Biochemist: The target is a DUF6922 domain-containing protein from candidate-phyla bacteria, possibly just one domain of it: MSPLTPQSVKAVLWSYDLNTIEVQKDKKILISQVLNFGSEEAIKWLFKQYSFEVVEQIANTIPLFQWNKKSLSLWKIILSINPKNRIT

The starting binder is a nanobody, numbered sequentially along its chain: EVQLVESGGGLVQPGGSLTLSCAASGSDEILFKMAWYRQAPGKKRELVAGISKLGRTTYMDSVKGRFTISRDNAKNSVYLQMNSLRAEDTAVYYCTADVLGFSGLKVYQYWGQGTLVTVSS

Computed backbone of the complex, before any changes:
């Protein structure tokens, strides 16, 4: 992880080895965890790292069962996504 | 806080065309949706057209095929091309932006001051 990565971002990566996570390589992990569990600071950081298009594109690939229900309610409105449990 | 400035309104004959423009400034927050509303005298304000950040559009039925909404994300600007104008399109047109406020993770809606469009012989 970059030394400039906020602690609030690291805090949502509890099941990952921070030494192996890279922003460009692991965008699906970062987007999934930050959109589901991130604080205001973490979410602001996420949109500094990735374009809105990238975040929406990746978020649309996250199966419905992996979404936190309250978080998804917000992101469905903002990102105009409709996640499904079946990935095709 | 987001500031919205509309332009392009005016007087036009039936069948004519106008382009409305709206520029947003004053925030680094995400404007995930922009839209045009209109209000005619004595009528309720109504959504005319909306556009998401990735370009997904919606239109009220009476303007489909005549009006086109577009946006330029680099300029935080939204446009409404109005063709085949009718007397019923006479109204004050308002630009809006739906914004994700990072403080509290709240959705806010900001409104411009409005620009008058008059369609008359």
């Amino acid at each position: 992880m970059s030394p400039l990565t906020p602690q609030s971002v690291k805090a949502v990566l509890w099941s990952y080895d921070l030494n192996t996570i890279e922003v460009q390589k692991d965008k699906k992990i970062l987007i999934s965890q930050v959109l589901n569990f991130g604080s205001e600071e973490a979410i602001k950081w996420l949109f500094k790292q990735y374009s809105f298009e990238v975040v929406e594109q990746i978020a649309n690939t996250i199966p419905l069962f992996q979404w936190n229900k309250k978080s998804l309610s917000l992101w469905k409105i903002i990102l105009s996504i409709n996640p499904k449990n079946r990935i095709t | 806080e987001v500031q919205l400035v509309e332009s392009g309104g005016g007087l036009v004959q039936p069948g004519g065309s106008l382009t409305l423009s709206c520029a947003a400034s004053g925030s680094d927050e995400i404007l995930f949706k922009m839209a045009w509303y209109r209000q005619a005298p004595g009528k309720k304000r109504e959504l005319v057209a909306g556009i998401s950040k990735l370009g997904r559009t919606t239109y009220m039925d009476s303007v489909k095929g005549r009006f086109t909404i577009s946006r330029d994300n680099a300029k935080n600007s939204v446009y409404l091309q109005m063709n085949s104008l009718r007397a019923e399109d006479t109204a004050v047109y308002y630009c809006t932006a739906d914004v994700l406020g990072f403080s509290g993770l709240k959705v806010y809606q900001y409104w411009g001051q409005g620009t008058l469009v008059t369609v008359s012989s």

Where do they meet?

Structural biologist: On a mostly helical surface, where the target's I43, F47, F52, W75, I77 and I78 form a hydrophobic patch, with acidic E40, E53 and E56 nearby. The binder approaches with I30 and F32 from CDR1, K53, L54 and R56 from CDR2, and L100, F102, G104, L105 and V107 from CDR3. Every structure and effect here comes from a computed prediction of the complex, not a measurement.

Biochemist: What does the replacement K53V do in the binder's CDR2?

Structural biologist: Predicted binding is essentially unchanged, so the start remains the current lead. Lysine and valine both rest against target F52, which suggests that this contact needs some hydrocarbon but no positive charge.

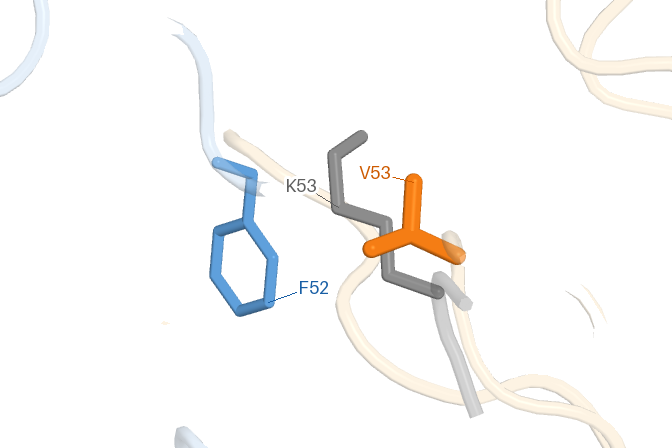
K53V beside target F52, with the old side chain gray, the new one orange and the target blue. Throughout, dashed lines are the polar contacts of just the one model drawn; the description keeps to bonds found in a majority of the models.

Biochemist: And F102Y with S103R, in CDR3?

Structural biologist: That pair is predicted to weaken binding. Binder F102 lies against target I43, K44 and F47, while S103 only grazes target E40. The variant cannot be placed reliably, so its contacts are unknown. A hydroxyl may be unwelcome on that greasy surface, but the arginine could also be responsible.

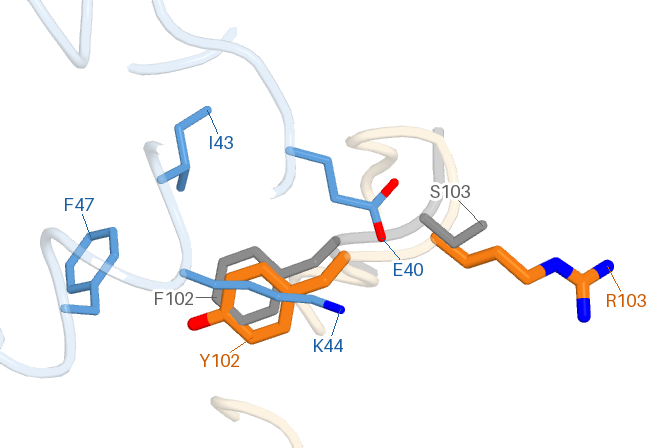
F102Y and S103R with target E40, I43, K44 and F47.

Biochemist: What about F32W in CDR1 with G104R in CDR3?

Structural biologist: This variant is far less likely to bind, by the model, and its pose is uncertain. Binder F32 normally nestles among target F52, I77 and I78, and the backbone of G104 hydrogen-bonds to target E40. Both replacements add bulk, so either might crowd a close fit.

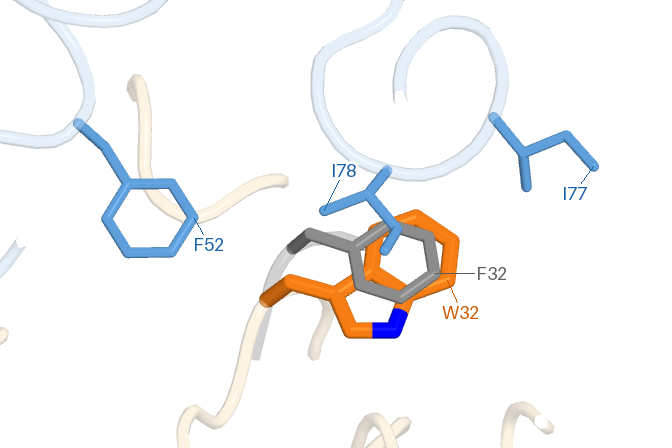
F32W with target F52, I77 and I78.

Biochemist: How do K53I and L54R fare together in CDR2?

Structural biologist: They are predicted to weaken binding. In the current lead, K53 meets target F52, and L54 lies along target E53 and E56. Arginine near glutamates sounds attractive, but there is no dependable structure to show a salt bridge, and the two replacements cannot be judged separately.

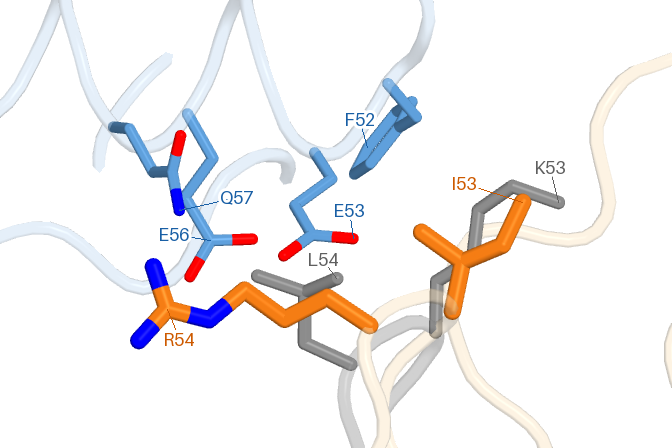
K53I and L54R with target F52, E53, E56 and Q57.

Biochemist: What happens with L100T alone, in CDR3?

Structural biologist: Binding is predicted to weaken. The leucine sits against target W75 and I78. Where threonine would sit is unresolved, but it is shorter and more polar, so it probably covers those hydrophobic side chains less well.

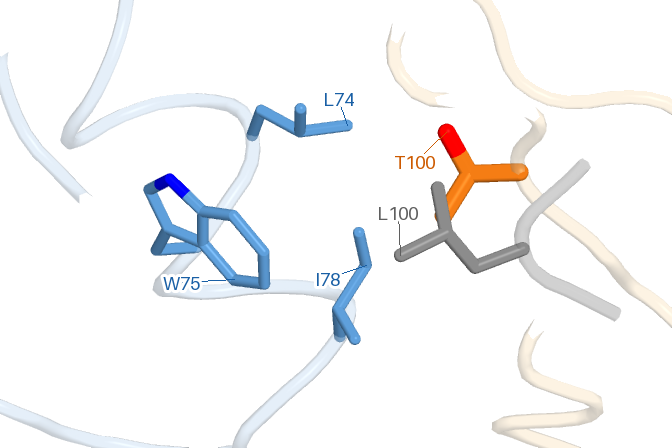
L100T with target L74, W75 and I78.

Biochemist: And D28P in CDR1 with F102G in CDR3?

Structural biologist: The model makes that variant much less likely to bind and gives it no clear placement. Binder D28 has no lasting target contact, whereas glycine at 102 removes the ring that covers target I43, K44 and F47. The missing ring is the likelier cause, though proline could also distort CDR1.

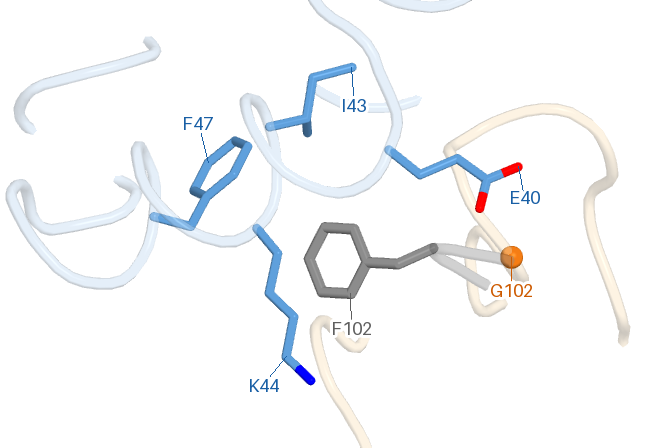
F102G laid onto the earlier design's pose, with target E40, I43, K44 and F47.

Biochemist: What do I30Y in CDR1 and S103Y in CDR3 do?

Structural biologist: Together they are expected to weaken binding. Binder I30 fits against target F47 and F52, while S103 just brushes target E40. Tyrosine may be too large at either spot, but the new arrangement is too uncertain to tell.

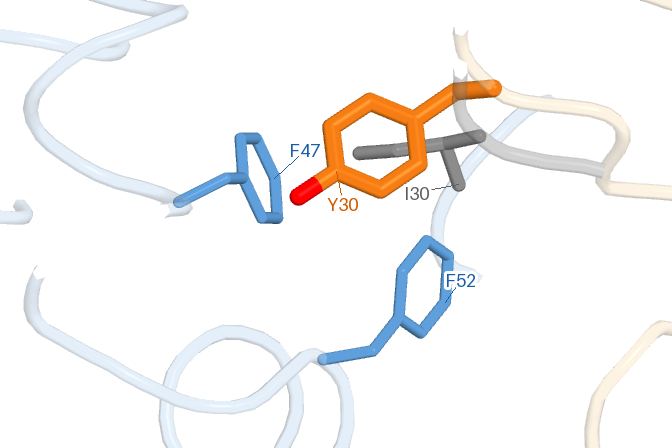
I30Y with target F47 and F52.

Biochemist: How about K53N with F102N?

Structural biologist: Predicted binding weakens sharply, and no trustworthy pose emerges. The original lysine touches target F52, and the phenylalanine touches target I43, K44 and F47. A small polar amide is a poor substitute for an aromatic ring, so I suspect position 102, although this pair does not isolate it.

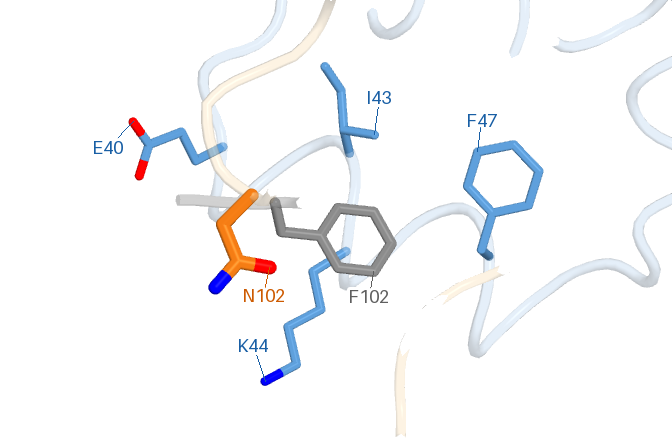
F102N laid onto the earlier design's pose, with target E40, I43, K44 and F47.

Biochemist: What is the effect of R56T in CDR2?

Structural biologist: The variant is about as likely to bind as the current lead, by the model, and is not carried forward. The arginine forms a salt bridge with target E56 and a hydrogen bond to the backbone of target S80, while threonine keeps no steady contact. Those polar bonds may gain little over what the same groups get from water.

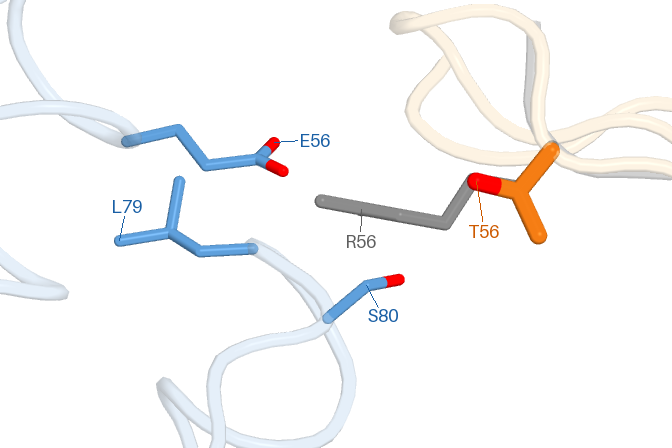
R56T with target E56, L79 and S80.

Biochemist: And L100F in CDR3?

Structural biologist: It is predicted to strengthen binding, and this variant becomes the current lead. Phenylalanine keeps leucine's contacts with target W75 and I78 and also reaches target I43 and L74. Taken with the threonine result, that suggests a hydrophobic space that rewards being filled more completely.

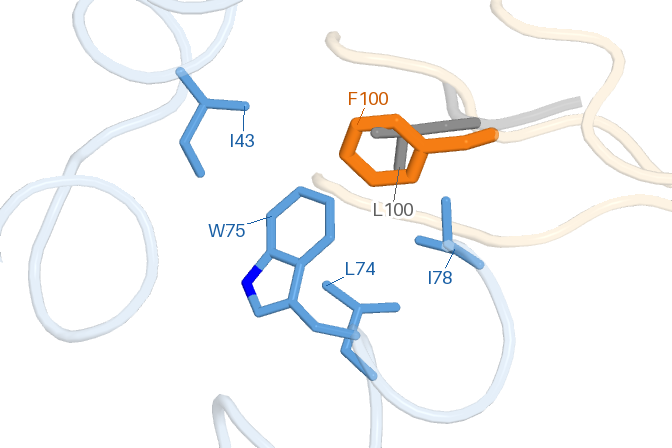
L100F with target I43, L74, W75 and I78.

Biochemist: What about L31I in CDR1 with L54I in CDR2?

Structural biologist: By the model, that variant is more likely to bind, so both replacements join F100 in the current lead. Binder residue 31 has no stable target contact in either form, and residue 54 meets target F52, E53 and E56 before and after. The contacts therefore don't explain the gain. Isoleucine branches closer to the backbone, which might subtly shape either loop.

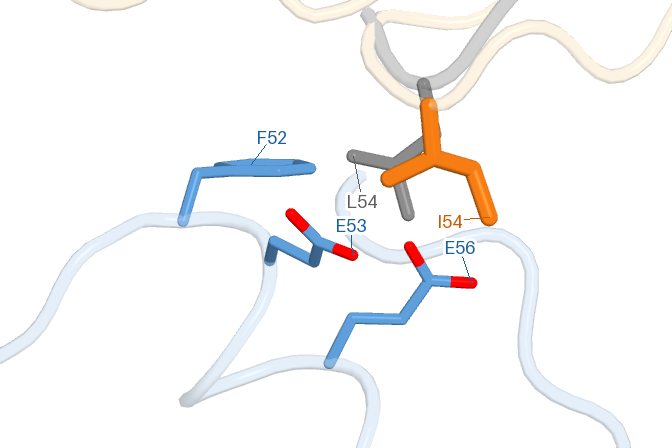
L54I with target F52, E53 and E56.

Biochemist: Suppose K53L is combined with I54L.

Structural biologist: The combination is predicted to weaken binding. Leucine at binder position 53 still touches target F52, but leucine at 54 loses that contact here, keeping target E53 and E56. This hints that I54 is useful, although K53L may share the cost.

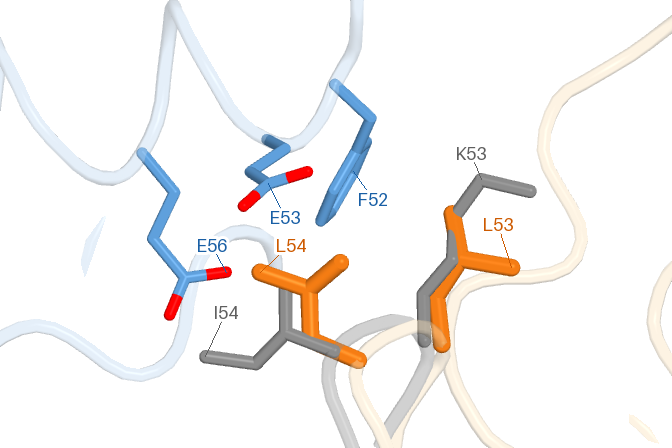
K53L and I54L with target F52, E53 and E56.

Biochemist: And K53S with F100L?

Structural biologist: That variant is much less likely to bind, by the model. Serine stays in touch with target F52, while leucine keeps target W75 and I78 but no longer reaches I43. This fits the earlier preference for phenylalanine at binder position 100, and shortening residue 53 may add to the loss.

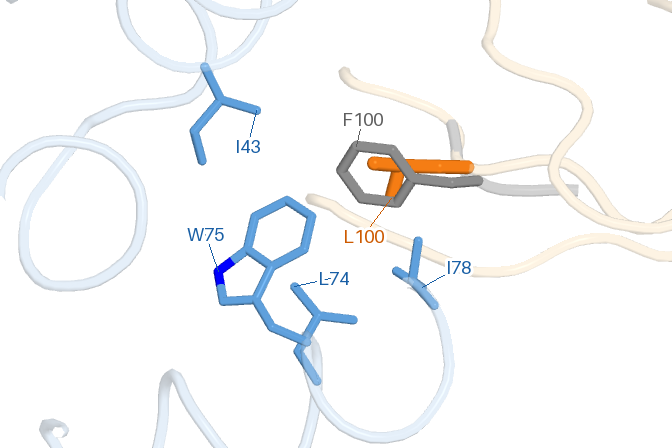
F100L with target I43, L74, W75 and I78.

Biochemist: What comes of I30M with K53W?

Structural biologist: The prediction is weaker binding. Methionine contacts target F47 and F52 as isoleucine does, and tryptophan contacts target F52 as lysine does. With the same partners throughout, the cause is unclear. A more flexible chain or a bulkier ring may simply fit them less well.

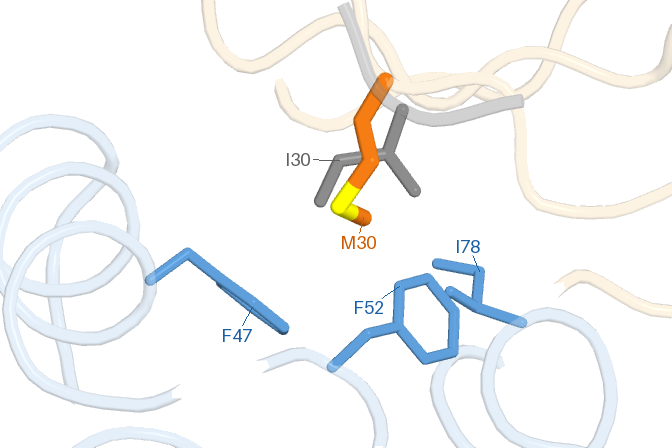
I30M with target F47, F52 and I78.

Biochemist: How about the binder's S52T in CDR2 with S103K in CDR3?

Structural biologist: Modelled binding stays about level, and the current lead is retained. Before and after, binder residue 52 only skims target S80, and residue 103 only skims target E40. Putting a positive charge near that glutamate brings no evident benefit here, perhaps because the contact is so marginal.

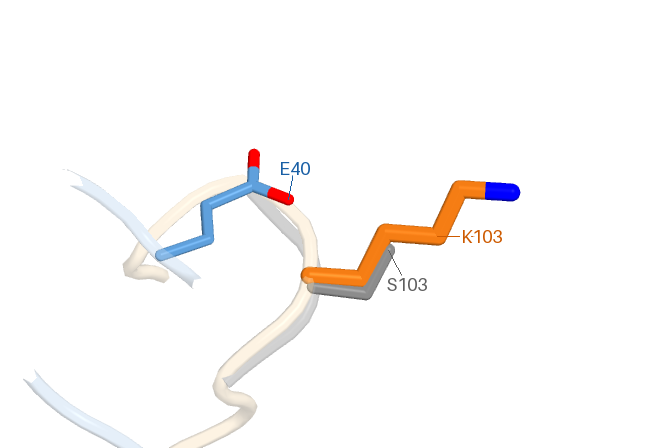
S103K with target E40.

Biochemist: What does F102D do by itself?

Structural biologist: It is predicted to weaken binding greatly, and here the effect belongs to one position. The ring's contacts with target I43, K44 and F47 give way to an unresolved pose. Aspartate probably fails to cover that surface and is costly to remove from water, even with a target lysine nearby.

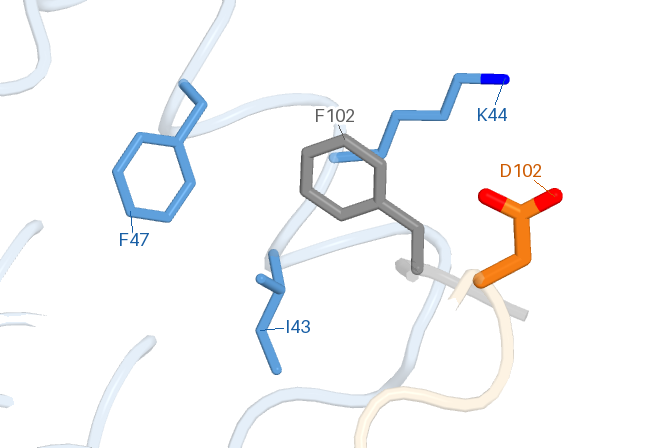
F102D laid onto the earlier design's pose, with target I43, K44 and F47.

Biochemist: And E29D in CDR1 with G101L in CDR3?

Structural biologist: They are predicted to strengthen binding, and both enter the current lead. Neither position makes a persistent target contact before or after, so direct contacts offer no explanation. Replacing glycine might steady the loop between binder F100 and F102, but that is conjecture, and E29D could contribute too.

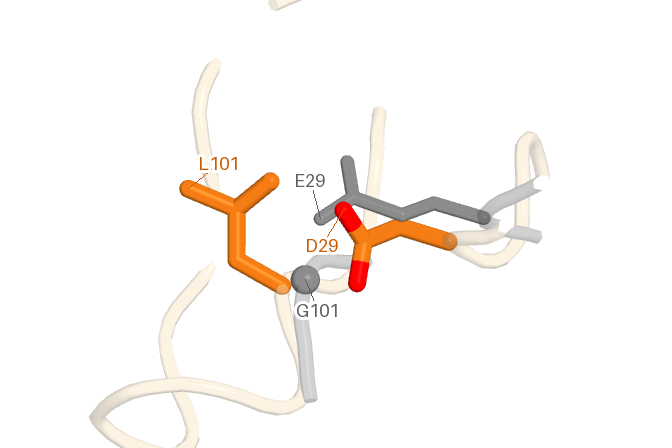
E29D and G101L, with no target residue close enough to be drawn.

Biochemist: What about F102D with G104Y?

Structural biologist: The model rates this variant far less likely to bind and cannot settle its position. It loses the ring that meets target I43, K44 and F47, and alters the glycine whose backbone bonds to target E40. F102D alone already carries a large predicted penalty, so this says little about the tyrosine.

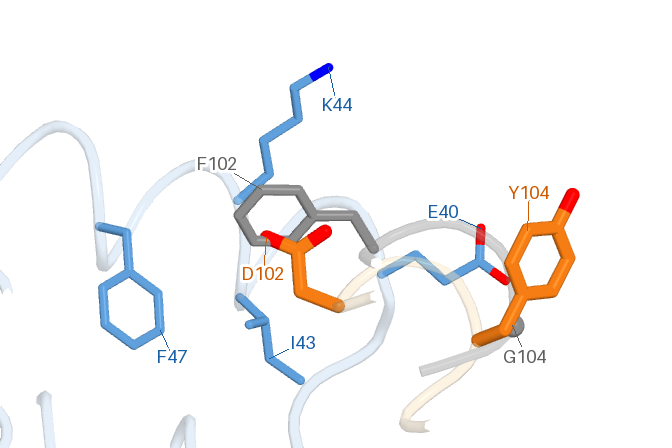
F102D and G104Y laid onto the earlier design's pose, with target E40, I43, K44 and F47.

Biochemist: Which design ranks highest overall?

Structural biologist: The one carrying E29D, L31I, L54I, L100F and G101L. By the model, it is far more likely to bind than the start, and its interface is confidently predicted. Its sequence is: EVQLVESGGGLVQPGGSLTLSCAASGSDDIIFKMAWYRQAPGKKRELVAGISKIGRTTYMDSVKGRFTISRDNAKNSVYLQMNSLRAEDTAVYYCTADVFLFSGLKVYQYWGQGTLVTVSS

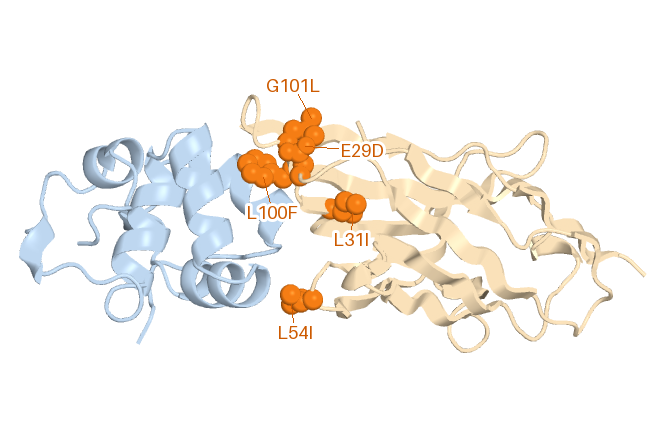
The whole final complex, with the target pale blue, the binder pale orange and the side chains that differ from the start as orange spheres.

Biochemist: So what does this target want from a binder?

Structural biologist: The predictions favor well-fitted hydrophobic coverage of its helices. The clearest evidence is for phenylalanine at binder position 100, against target I43, W75 and I78, and at 102, against target I43, K44 and F47. Around them, binder I30 and F32 cover target F47, F52, I77 and I78, binder K53 and I54 lean on target F52, and binder G104 offers its backbone to target E40. Binder L105 and V107 add aliphatic contacts, though no variant tests them.

Charge pairing appears less important. Binder position 53 accepts valine, and R56 can become threonine with little predicted change and is absent from the final contacts. The binder's D29, I31 and L101 are worth keeping, though each arrives as half of a pair and none steadily touches the target.

The predictions disfavor smaller or polar side chains at binder position 100 and every tested variant that replaces F102, especially with glycine, asparagine or aspartate. More tentatively, since the evidence comes from paired replacements, they favor keeping isoleucine at 30 and 54 and avoiding extra bulk at 32 and 104.